# Side-chain replacements in a nanobody against a bacterial cytidylyltransferase

How can a binder cover exposed hydrocarbon while accommodating the charges beside it? This site on bacterial 2-C-methyl-D-erythritol 4-phosphate cytidylyltransferase poses that problem, mixing methionine and leucine with glutamate and arginine across helix and loop. All structures and binding outcomes described here are computed rather than measured.

Target sequence: MSTSPEVPMSKVTVLIPAAGMGRRMGKAVAKQFLPLGDKPMLAHTLLAFQRTSEIDEIIPILSREDMEGCLRDIIEQYHITKVRTLVVGGKERQDSVMNGLQKLEKDASVVLVHDGVRPFVTPDMIRESIEPARKGECIAVGVPLKDTVKEVDDKQLVRHTLERSRLWAIQTPQAFPVKILKRAYEESYKHHVYGTDDATLVERAGGTVRVIMGSYENIKITTPEDLILAEEILKRR

Starting nanobody (VHH) sequence: QLQLVESGGGLVQAGGSMRLSCAASRNIKYDNMGWHRQAPGKQRELVAKILLRSTDYADSVKGRFTISRDNTKNTVYLQMNSLKVEDTAVYYCAAEFFLEGESYWGQGTQVTVSS

In silico complex, binder last:
């Protein structure tokens, strides 16, 4: 870290939305708590940030009923000391992230948002998103699309083939100067805009987002098939 | 509901030490516990917080104050060393977020640091 005598230390905080109303997978168990190898999925995610020296604080955003279990079975069990508070989630992912933004310390200058169900994020990927955000950039991690993408109408007729060479599948982490992301969230509620990710809200507020390379293994685990793939990815690590 | 009772406040000379205690009515192992203070005419401010083994401190007290807990006694402590006149305030024990939109607060204990 820089120790310039005239620049105060500033903090990097990651918000981990994990309060989603998960679809039932035969039981009322939230996806982020399902086992992946020998740990809950969320434990893998939190450990990636715990082990990244550039991250100063981790704020999990959970449903209230999940908080004690997460504290006992993940945070205490795996010694995740960068968690100093938990935040209750809202109705939608965007509401959960908004709740987390309101709990940032005043000296936080960079905020990351990372899905709790993306357990294969790496310290390098995290670090590479932070450094441009310290310089005022807004960053999303992603990968080039492999498949041809078609726009279809409501009868499933192809209308356009999109130019794949310019298309990326967007992942997390997404990293932002705190002031920029807070303003984007404030604007989104003022204008009743909901987005599927945080970068979209920054774009809608007039900001510019740059994509950096992620990994095809940095999958979001939302289905049973994703969990099968995730177990194979874990074996390779 | 969680009830919090502070004790240990009083008058102390600058440079002295004092320990505050906060007795909780139930097990607090998994609660986010903290100490806040409010000087006359000022807003209440966070002094220290503890969640499991993780602690955090206001810059103004770092190195002088230590938060700790004894879960067998359901008690949180604030050890205050090298006290300064500006530490004079009412000190409140709080559990900060673990119910929907609610914080639980003790009644407060006065700490007065004389020069």
């Amino acid at each position: 870290m820089s120790t310039s005598p005239e620049v105060p230390m500033s903090k990097v905080t990651v918000l981990i939305p994990a309060a989603g109303m998960g679809r039932r997978m035969g039981k009322a168990v939230a996806k982020q708590f399902l086992p992946l190898g020998d740990k809950p999925m969320l434990a893998h995610t939190l450990l990636a940030f715990q082990r990244t020296s550039e991250i100063d604080e981790i704020i999990p955003i959970l449903s209230r009923e999940d908080m004690e279990g997460c504290l006992r079975d993940i945070i205490e069990q795996y010694h995740i000391t960068k968690v100093r508070t938990l935040v209750v989630g809202g109705k939608e992912r965007q509401d959960s992230v908004m709740n987390g933004l309101q709990k940032l310390e005043k000296d936080a200058s960079v905020v990351l948002v990372h899905d709790g169900v993306r357990p294969f994020v790496t310290p390098d990927m995290i670090r590479e998103s932070i450094e441009p955000a310290r310089k005022g950039e807004c960053i999303a991690v992603g990968v080039p699309l492999k498949d041809t993408v078609k726009e279809v109408d409501d009868k499933q007729l192809v209308r356009h083939t999109l130019e794949r060479s310019r298309l990326w599948a967007i992942q997390t982490p997404q990293a932002f100067p705190v002031k920029i992301l807070k303003r984007a969230y404030e604007e989104s509620y003022k204008h009743h805009v909901y987005g599927t990710d945080d970068a979209t809200l920054v774009e809608r507020a007039g900001g510019t987002v740059r994509v950096i390379m992620g990994s095809y293994e940095n999958i979001k685990i939302t289905t049973p098939e994703d969990l099968i793939l995730a177990e194979e990815i874990l074996k390779r690590r | 509901q969680l009830q919090l009772v502070e004790s240990g406040g009083g008058l102390v000379q600058a440079g002295g030490s004092m320990r505050l205690s906060c007795a909780a009515s139930r097990n607090i192992k998994y609660d986010n516990m903290g100490w806040h203070r409010q000087a006359p005419g000022k807003q209440r401010e966070l002094v220290a917080k503890i969640l499991l083994r993780s602690t955090d401190y206001a810059d103004s007290v770092k190195g002088r104050f230590t938060i700790s807990r004894d879960n067998t006694k359901n008690t949180v402590y604030l050890q205050m060393n090298s006290l300064k006149v500006e530490d004079t305030a009412v000190y409140y024990c709080a559990a900060e977020f673990f119910l929907e939109g609610e914080s639980y607060w003790g009644q407060g204990t006065q700490v007065t640091v004389s020069s």

Numbering runs sequentially along each chain, without an antibody scheme. Each round alters the parent, meaning the best design so far, and is judged against it.

## Round 1: p.Asn32Phe

Binder Asn32 lies in CDR1, the first binding loop. Its partners are unknown because the starting design cannot be placed reliably on the target. With p.Asn32Phe, the modelled complex seems more loosely bound. The variant's placement is also uncertain, so contacts offer no explanation, and the parent stays.

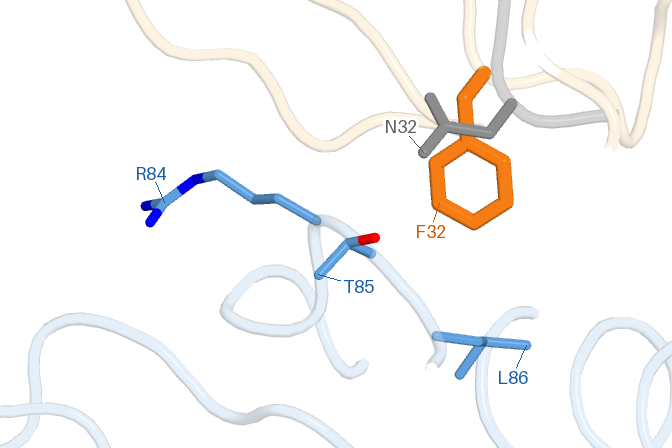
The p.Asn32Phe replacement, with the old side chain gray, the new one orange, and target Arg84, Thr85 and Leu86 blue. Here and below, any dashes link polar atoms that lie close in one sampled model; the text counts only contacts that most of the models share.

## Round 2: p.Ser54Asn + p.Leu99Ser

Binder Ser54 in CDR2 and Leu99 in CDR3 likewise have no assignable partners. The predicted outcome of replacing both is a large gain in binding, and this variant becomes the parent.

The nanobody now adopts a defined position. Its Asn54 hydrogen-bonds to the backbone of target Ile80 and Val83 and rests against Thr81. Binder Ser99 lies against target Arg64 and hydrogen-bonds to it through its own backbone. Either replacement could help anchor the loops.

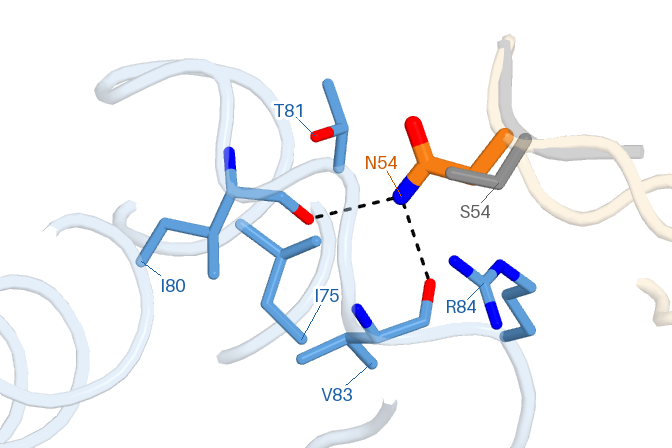
The p.Ser54Asn replacement with target Ile80, Thr81 and Val83.

## Round 3: p.Lys49Asp + p.Thr55Glu

In CDR2, Lys49 forms a salt bridge with target Glu105, while binder Thr55 grazes target Arg84. Predicted binding after these replacements is sharply reduced, and neither is kept.

Binder Asp49 finds no stable partner, Glu55 remains marginal, and Leu51 loses contact with target Thr85. Exchanging a positive charge for a negative one near a target glutamate probably contributes.

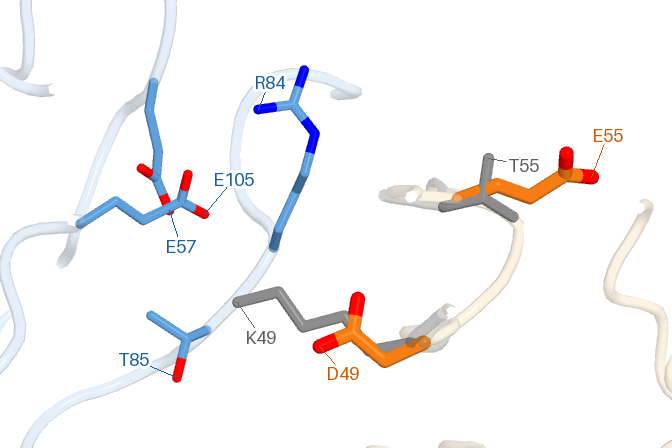
The p.Lys49Asp + p.Thr55Glu replacements with target Glu57, Arg84, Thr85 and Glu105.

## Round 4: p.Tyr30Leu + p.Phe98Pro

Tyr30 in CDR1 lies against target Glu68, Leu71 and Arg72, and Phe98 in CDR3 against target Met67, Thr85 and Leu86. Both are replaced, and what follows for predicted binding is severe impairment. The parent stands.

Leu30 no longer reaches target Arg72, Pro98 misses target Thr85, and binder Lys29 loses its salt bridge to target Glu76. Binder Lys49 gains contacts, apparently without making up the difference.

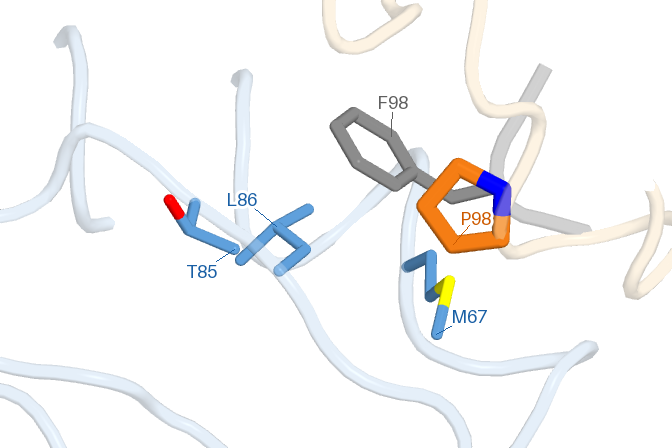
The p.Phe98Pro replacement with target Met67, Thr85 and Leu86.

## Round 5: p.Tyr30Phe + p.Phe98Lys

This pair removes the hydroxyl of binder Tyr30, beside the target helix, and puts a charge where Phe98 meets target Met67 and Leu86. It seems to diminish predicted affinity greatly and is dropped.

No reliable binding arrangement emerges. Placing lysine against hydrocarbon is a plausible cost, although the missing hydroxyl may also matter.

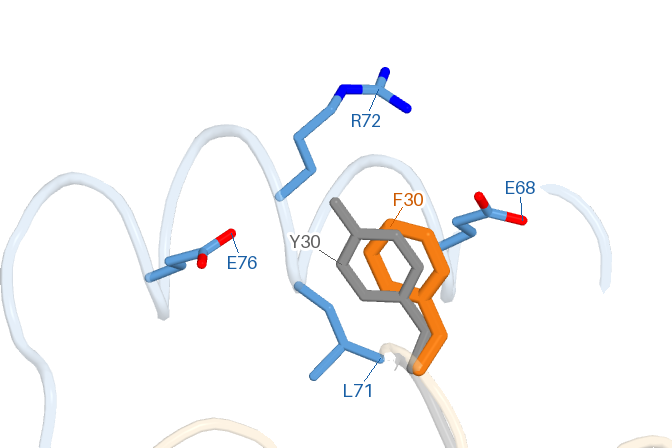
The p.Tyr30Phe replacement, laid onto the parent's pose, with target Glu68, Leu71, Arg72 and Glu76.

## Round 6: p.Arg53Lys + p.Glu96Asp

Arg53 in CDR2 has no lasting target contact, while Glu96 in CDR3 pairs with target Lys103. With these charge-preserving replacements, the modelled complex seems more tightly bound, and both are carried forward.

Binder Lys53 stays unengaged and Asp96 keeps the salt bridge. Target Arg64 gains a hydrogen bond to the backbone of binder Phe97 and a salt bridge to binder Glu102. The backbones of binder Phe98 and target Val88 also hydrogen-bond. The shorter acid may reposition CDR3, but its effect is not isolated.

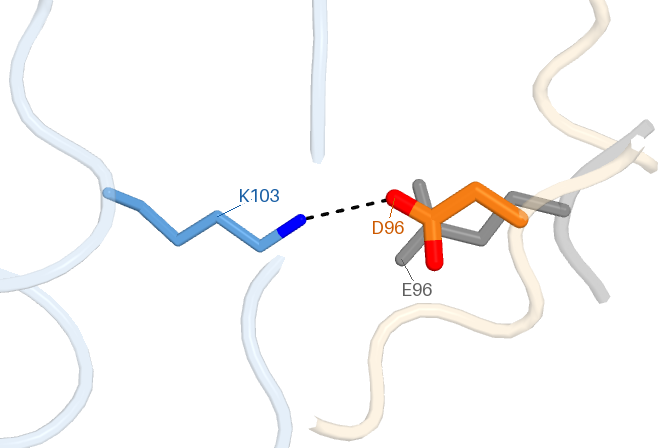
The p.Glu96Asp replacement with target Lys103.

## Round 7: p.Phe97Val

Phe97 in CDR3 contacts target Arg64 through a backbone hydrogen bond. The computed outcome of p.Phe97Val is a gain in binding, giving a new parent.

Val97 makes no persistent target contact. Binder Phe98 takes over the bond to Arg64 and reaches target Leu71, while the links to target Lys103 and Val88 and binder Glu102's salt bridge disappear. A smaller neighbour may let Phe98 settle better, which would explain an improvement despite lost polar contacts.

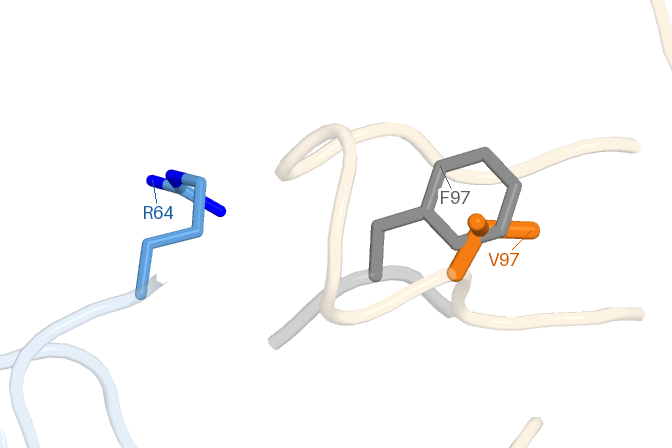
The p.Phe97Val replacement with target Arg64.

## Round 8: p.Tyr30Gln + p.Phe98Tyr

Binder Tyr30 and Phe98 now both touch target Leu71, among their other partners. After replacement by glutamine and tyrosine, predicted binding is much reduced, so the parent remains.

Gln30 hydrogen-bonds to the target backbone at Glu68 but loses Arg72. Tyr98 does so at target Leu86 but loses Leu71 and Arg64. Binder Lys29's salt bridge also breaks. The new bonds seem a poor exchange for the original fit.

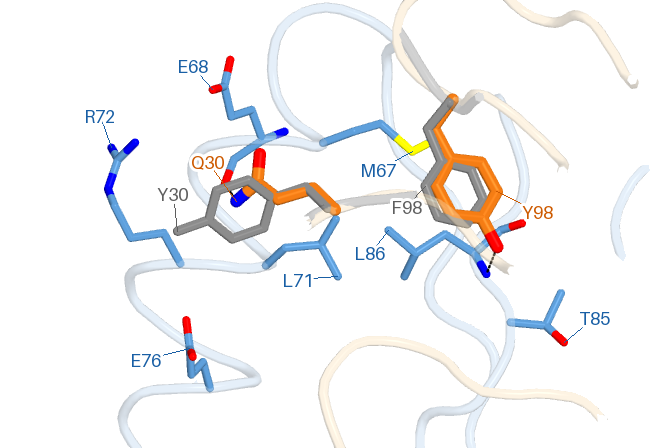
The p.Tyr30Gln + p.Phe98Tyr replacements with target Met67, Glu68, Leu71, Arg72 and Leu86.

## Round 9: p.Asn54Ser

Binder Asn54, which bonds to the backbone of target Ile80 and Val83, is changed back to serine. What follows for modelled binding is impairment, and asparagine is retained.

Ser54 bonds to the target backbone at Thr81 and Val83 but no longer nestles against Thr81, and binder Asp56 loses its salt bridge with target Arg84. This single replacement shows that Asn54 contributes in its own right, perhaps through its longer reach.

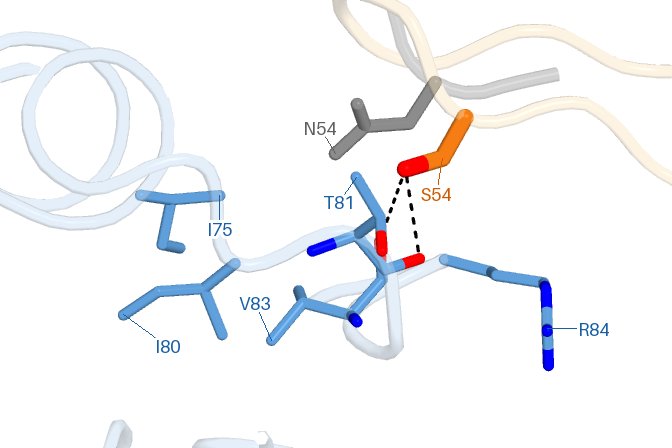
The p.Asn54Ser replacement with target Ile80, Thr81, Val83 and Arg84.

## Round 10: p.Leu52His + p.Phe98Val

Leu52 in CDR2 touches target Leu71, Ile75 and Glu76, while binder Phe98 covers target Met67, Leu71 and Leu86. Replacing them seems to diminish computed affinity greatly, and the variant is set aside.

His52 hydrogen-bonds to target Glu76 but loses Ile75, and Val98 loses target Leu71 and Arg64. Reduced hydrophobic coverage probably outweighs new contacts from binder Asn32 and Lys49.

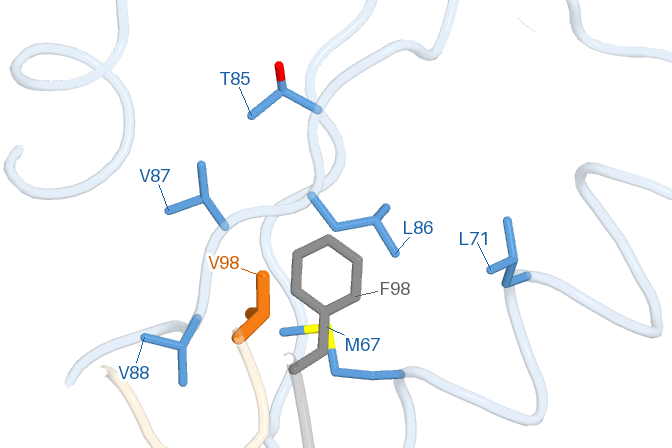
The p.Phe98Val replacement with target Met67, Leu71 and Leu86.

## Round 11: p.Tyr30Thr

Binder Tyr30 spans target Glu68, Leu71 and Arg72. With p.Tyr30Thr, the modelled complex seems far more loosely bound, so tyrosine stays.

Thr30 reaches only target Leu71. Binder Lys29 also parts from target Glu76, and binder Phe98 from Leu71. The loss traces to one position here, suggesting that tyrosine both covers the helix and supports neighbouring contacts.

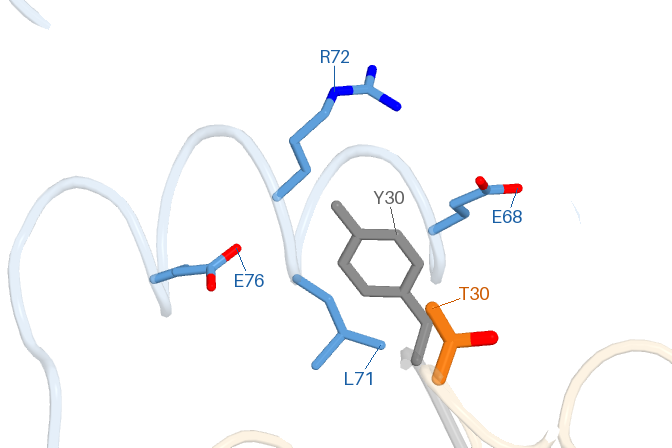
The p.Tyr30Thr replacement with target Glu68, Leu71, Arg72 and Glu76.

## Round 12: p.Tyr30Glu + p.Phe98Tyr

The two binder rings that share target Leu71 become glutamate and tyrosine. The predicted outcome is a large loss of binding, leaving the parent in place.

Glu30 sits against target Glu68, where like charges probably repel. Tyr98 adds hydrogen bonds to target Thr85 and the Leu86 backbone, but neither new residue covers Leu71.

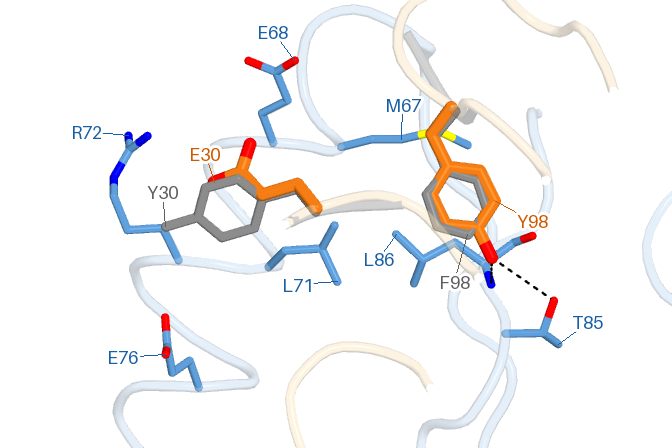
The p.Tyr30Glu + p.Phe98Tyr replacements with target Glu68, Leu71, Thr85 and Leu86.

## Round 13: p.Asn54Phe + p.Gly101Glu

Binder Asn54 bonds to the backbone of a target loop, and Gly101 in CDR3 just brushes target Arg64. Expected binding after these replacements is greatly reduced, and both are discarded.

The variant cannot be placed with confidence. Phenylalanine lacks the amide's hydrogen-bonding groups, and glutamate adds bulk and charge, so either could be responsible.

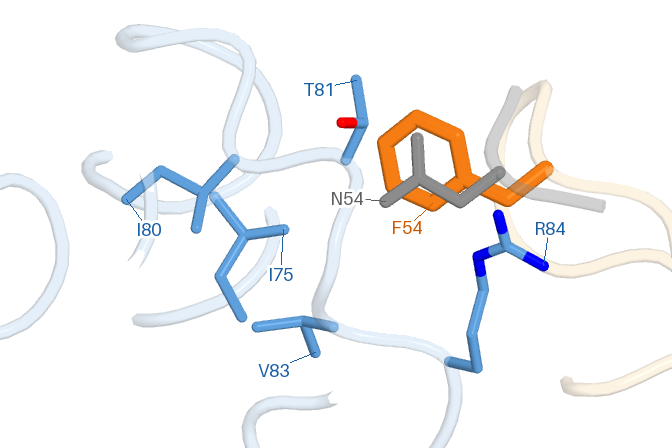
The p.Asn54Phe replacement with target Ile80, Thr81 and Val83.

## Round 14: p.Lys29His + p.Phe98Trp

Lys29 in CDR1 pairs with target Glu76, and binder Phe98 meets target Arg64, Met67, Leu71 and Leu86. When both change, what follows for predicted binding is severe impairment. The parent is kept.

His29 only skims target Glu76. Trp98 touches target Met67, Thr85 and Leu86 but loses Leu71 and Arg64. Both the broken salt bridge and an ill-fitting larger ring may contribute.

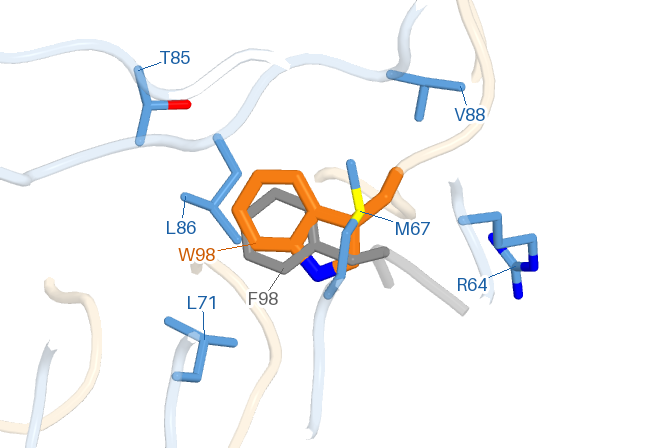
The p.Phe98Trp replacement with target Arg64, Met67, Leu71, Thr85 and Leu86.

## Round 15: p.Tyr30Asp + p.Phe98Ala

Binder Tyr30 and Phe98, both against target Leu71, give way to small side chains. The pair seems to diminish predicted affinity and is not adopted.

Asp30 touches target Leu71 but brings its charge near Glu68. Ala98 contacts target Met67, Leu86 and Val87, and binder Lys29 loses its salt bridge. The contacts do not explain why this loss is milder than the others at these positions.

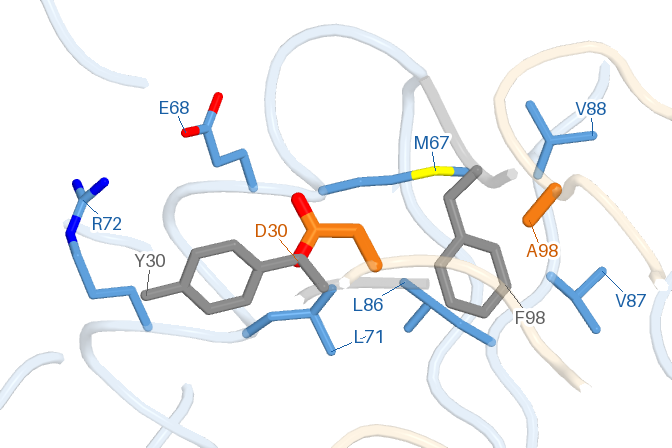
The p.Tyr30Asp + p.Phe98Ala replacements with target Met67, Glu68, Leu71, Leu86 and Val87.

## The resulting design

The best-ranked variant is that of round 7, carrying p.Arg53Lys + p.Ser54Asn + p.Glu96Asp + p.Phe97Val + p.Leu99Ser. It is predicted to bind far better than the start, with a confidently modelled interface.

Final sequence: QLQLVESGGGLVQAGGSMRLSCAASRNIKYDNMGWHRQAPGKQRELVAKILLKNTDYADSVKGRFTISRDNTKNTVYLQMNSLKVEDTAVYYCAADVFSEGESYWGQGTQVTVSS

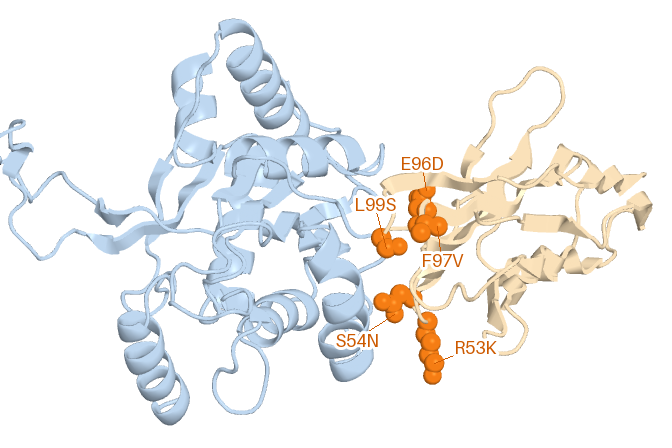
The whole final complex, with the target pale blue, the binder pale orange, and side chains differing from the start as orange spheres.

## What this target wants from a binder

The predictions favor a hydrophobic centre of binder Tyr30, Leu51, Leu52 and Phe98 around target Leu71. The evidence is most direct for Tyr30, since Leu52 and Phe98 change only alongside other residues and Leu51 is untested. At binder position 97, valine is preferred to phenylalanine.

Around that centre, they favor amides that bond to target backbone, especially binder Asn54 and, less certainly, Asn32. Complementary charges complete the interface, with binder Lys29, Lys49 and Asp56 meeting target Glu76, Glu105 and Arg84, respectively.

They argue against acids at binder positions 30 and 49, and against trading hydrophobic coverage of the target helix for extra hydrogen bonds.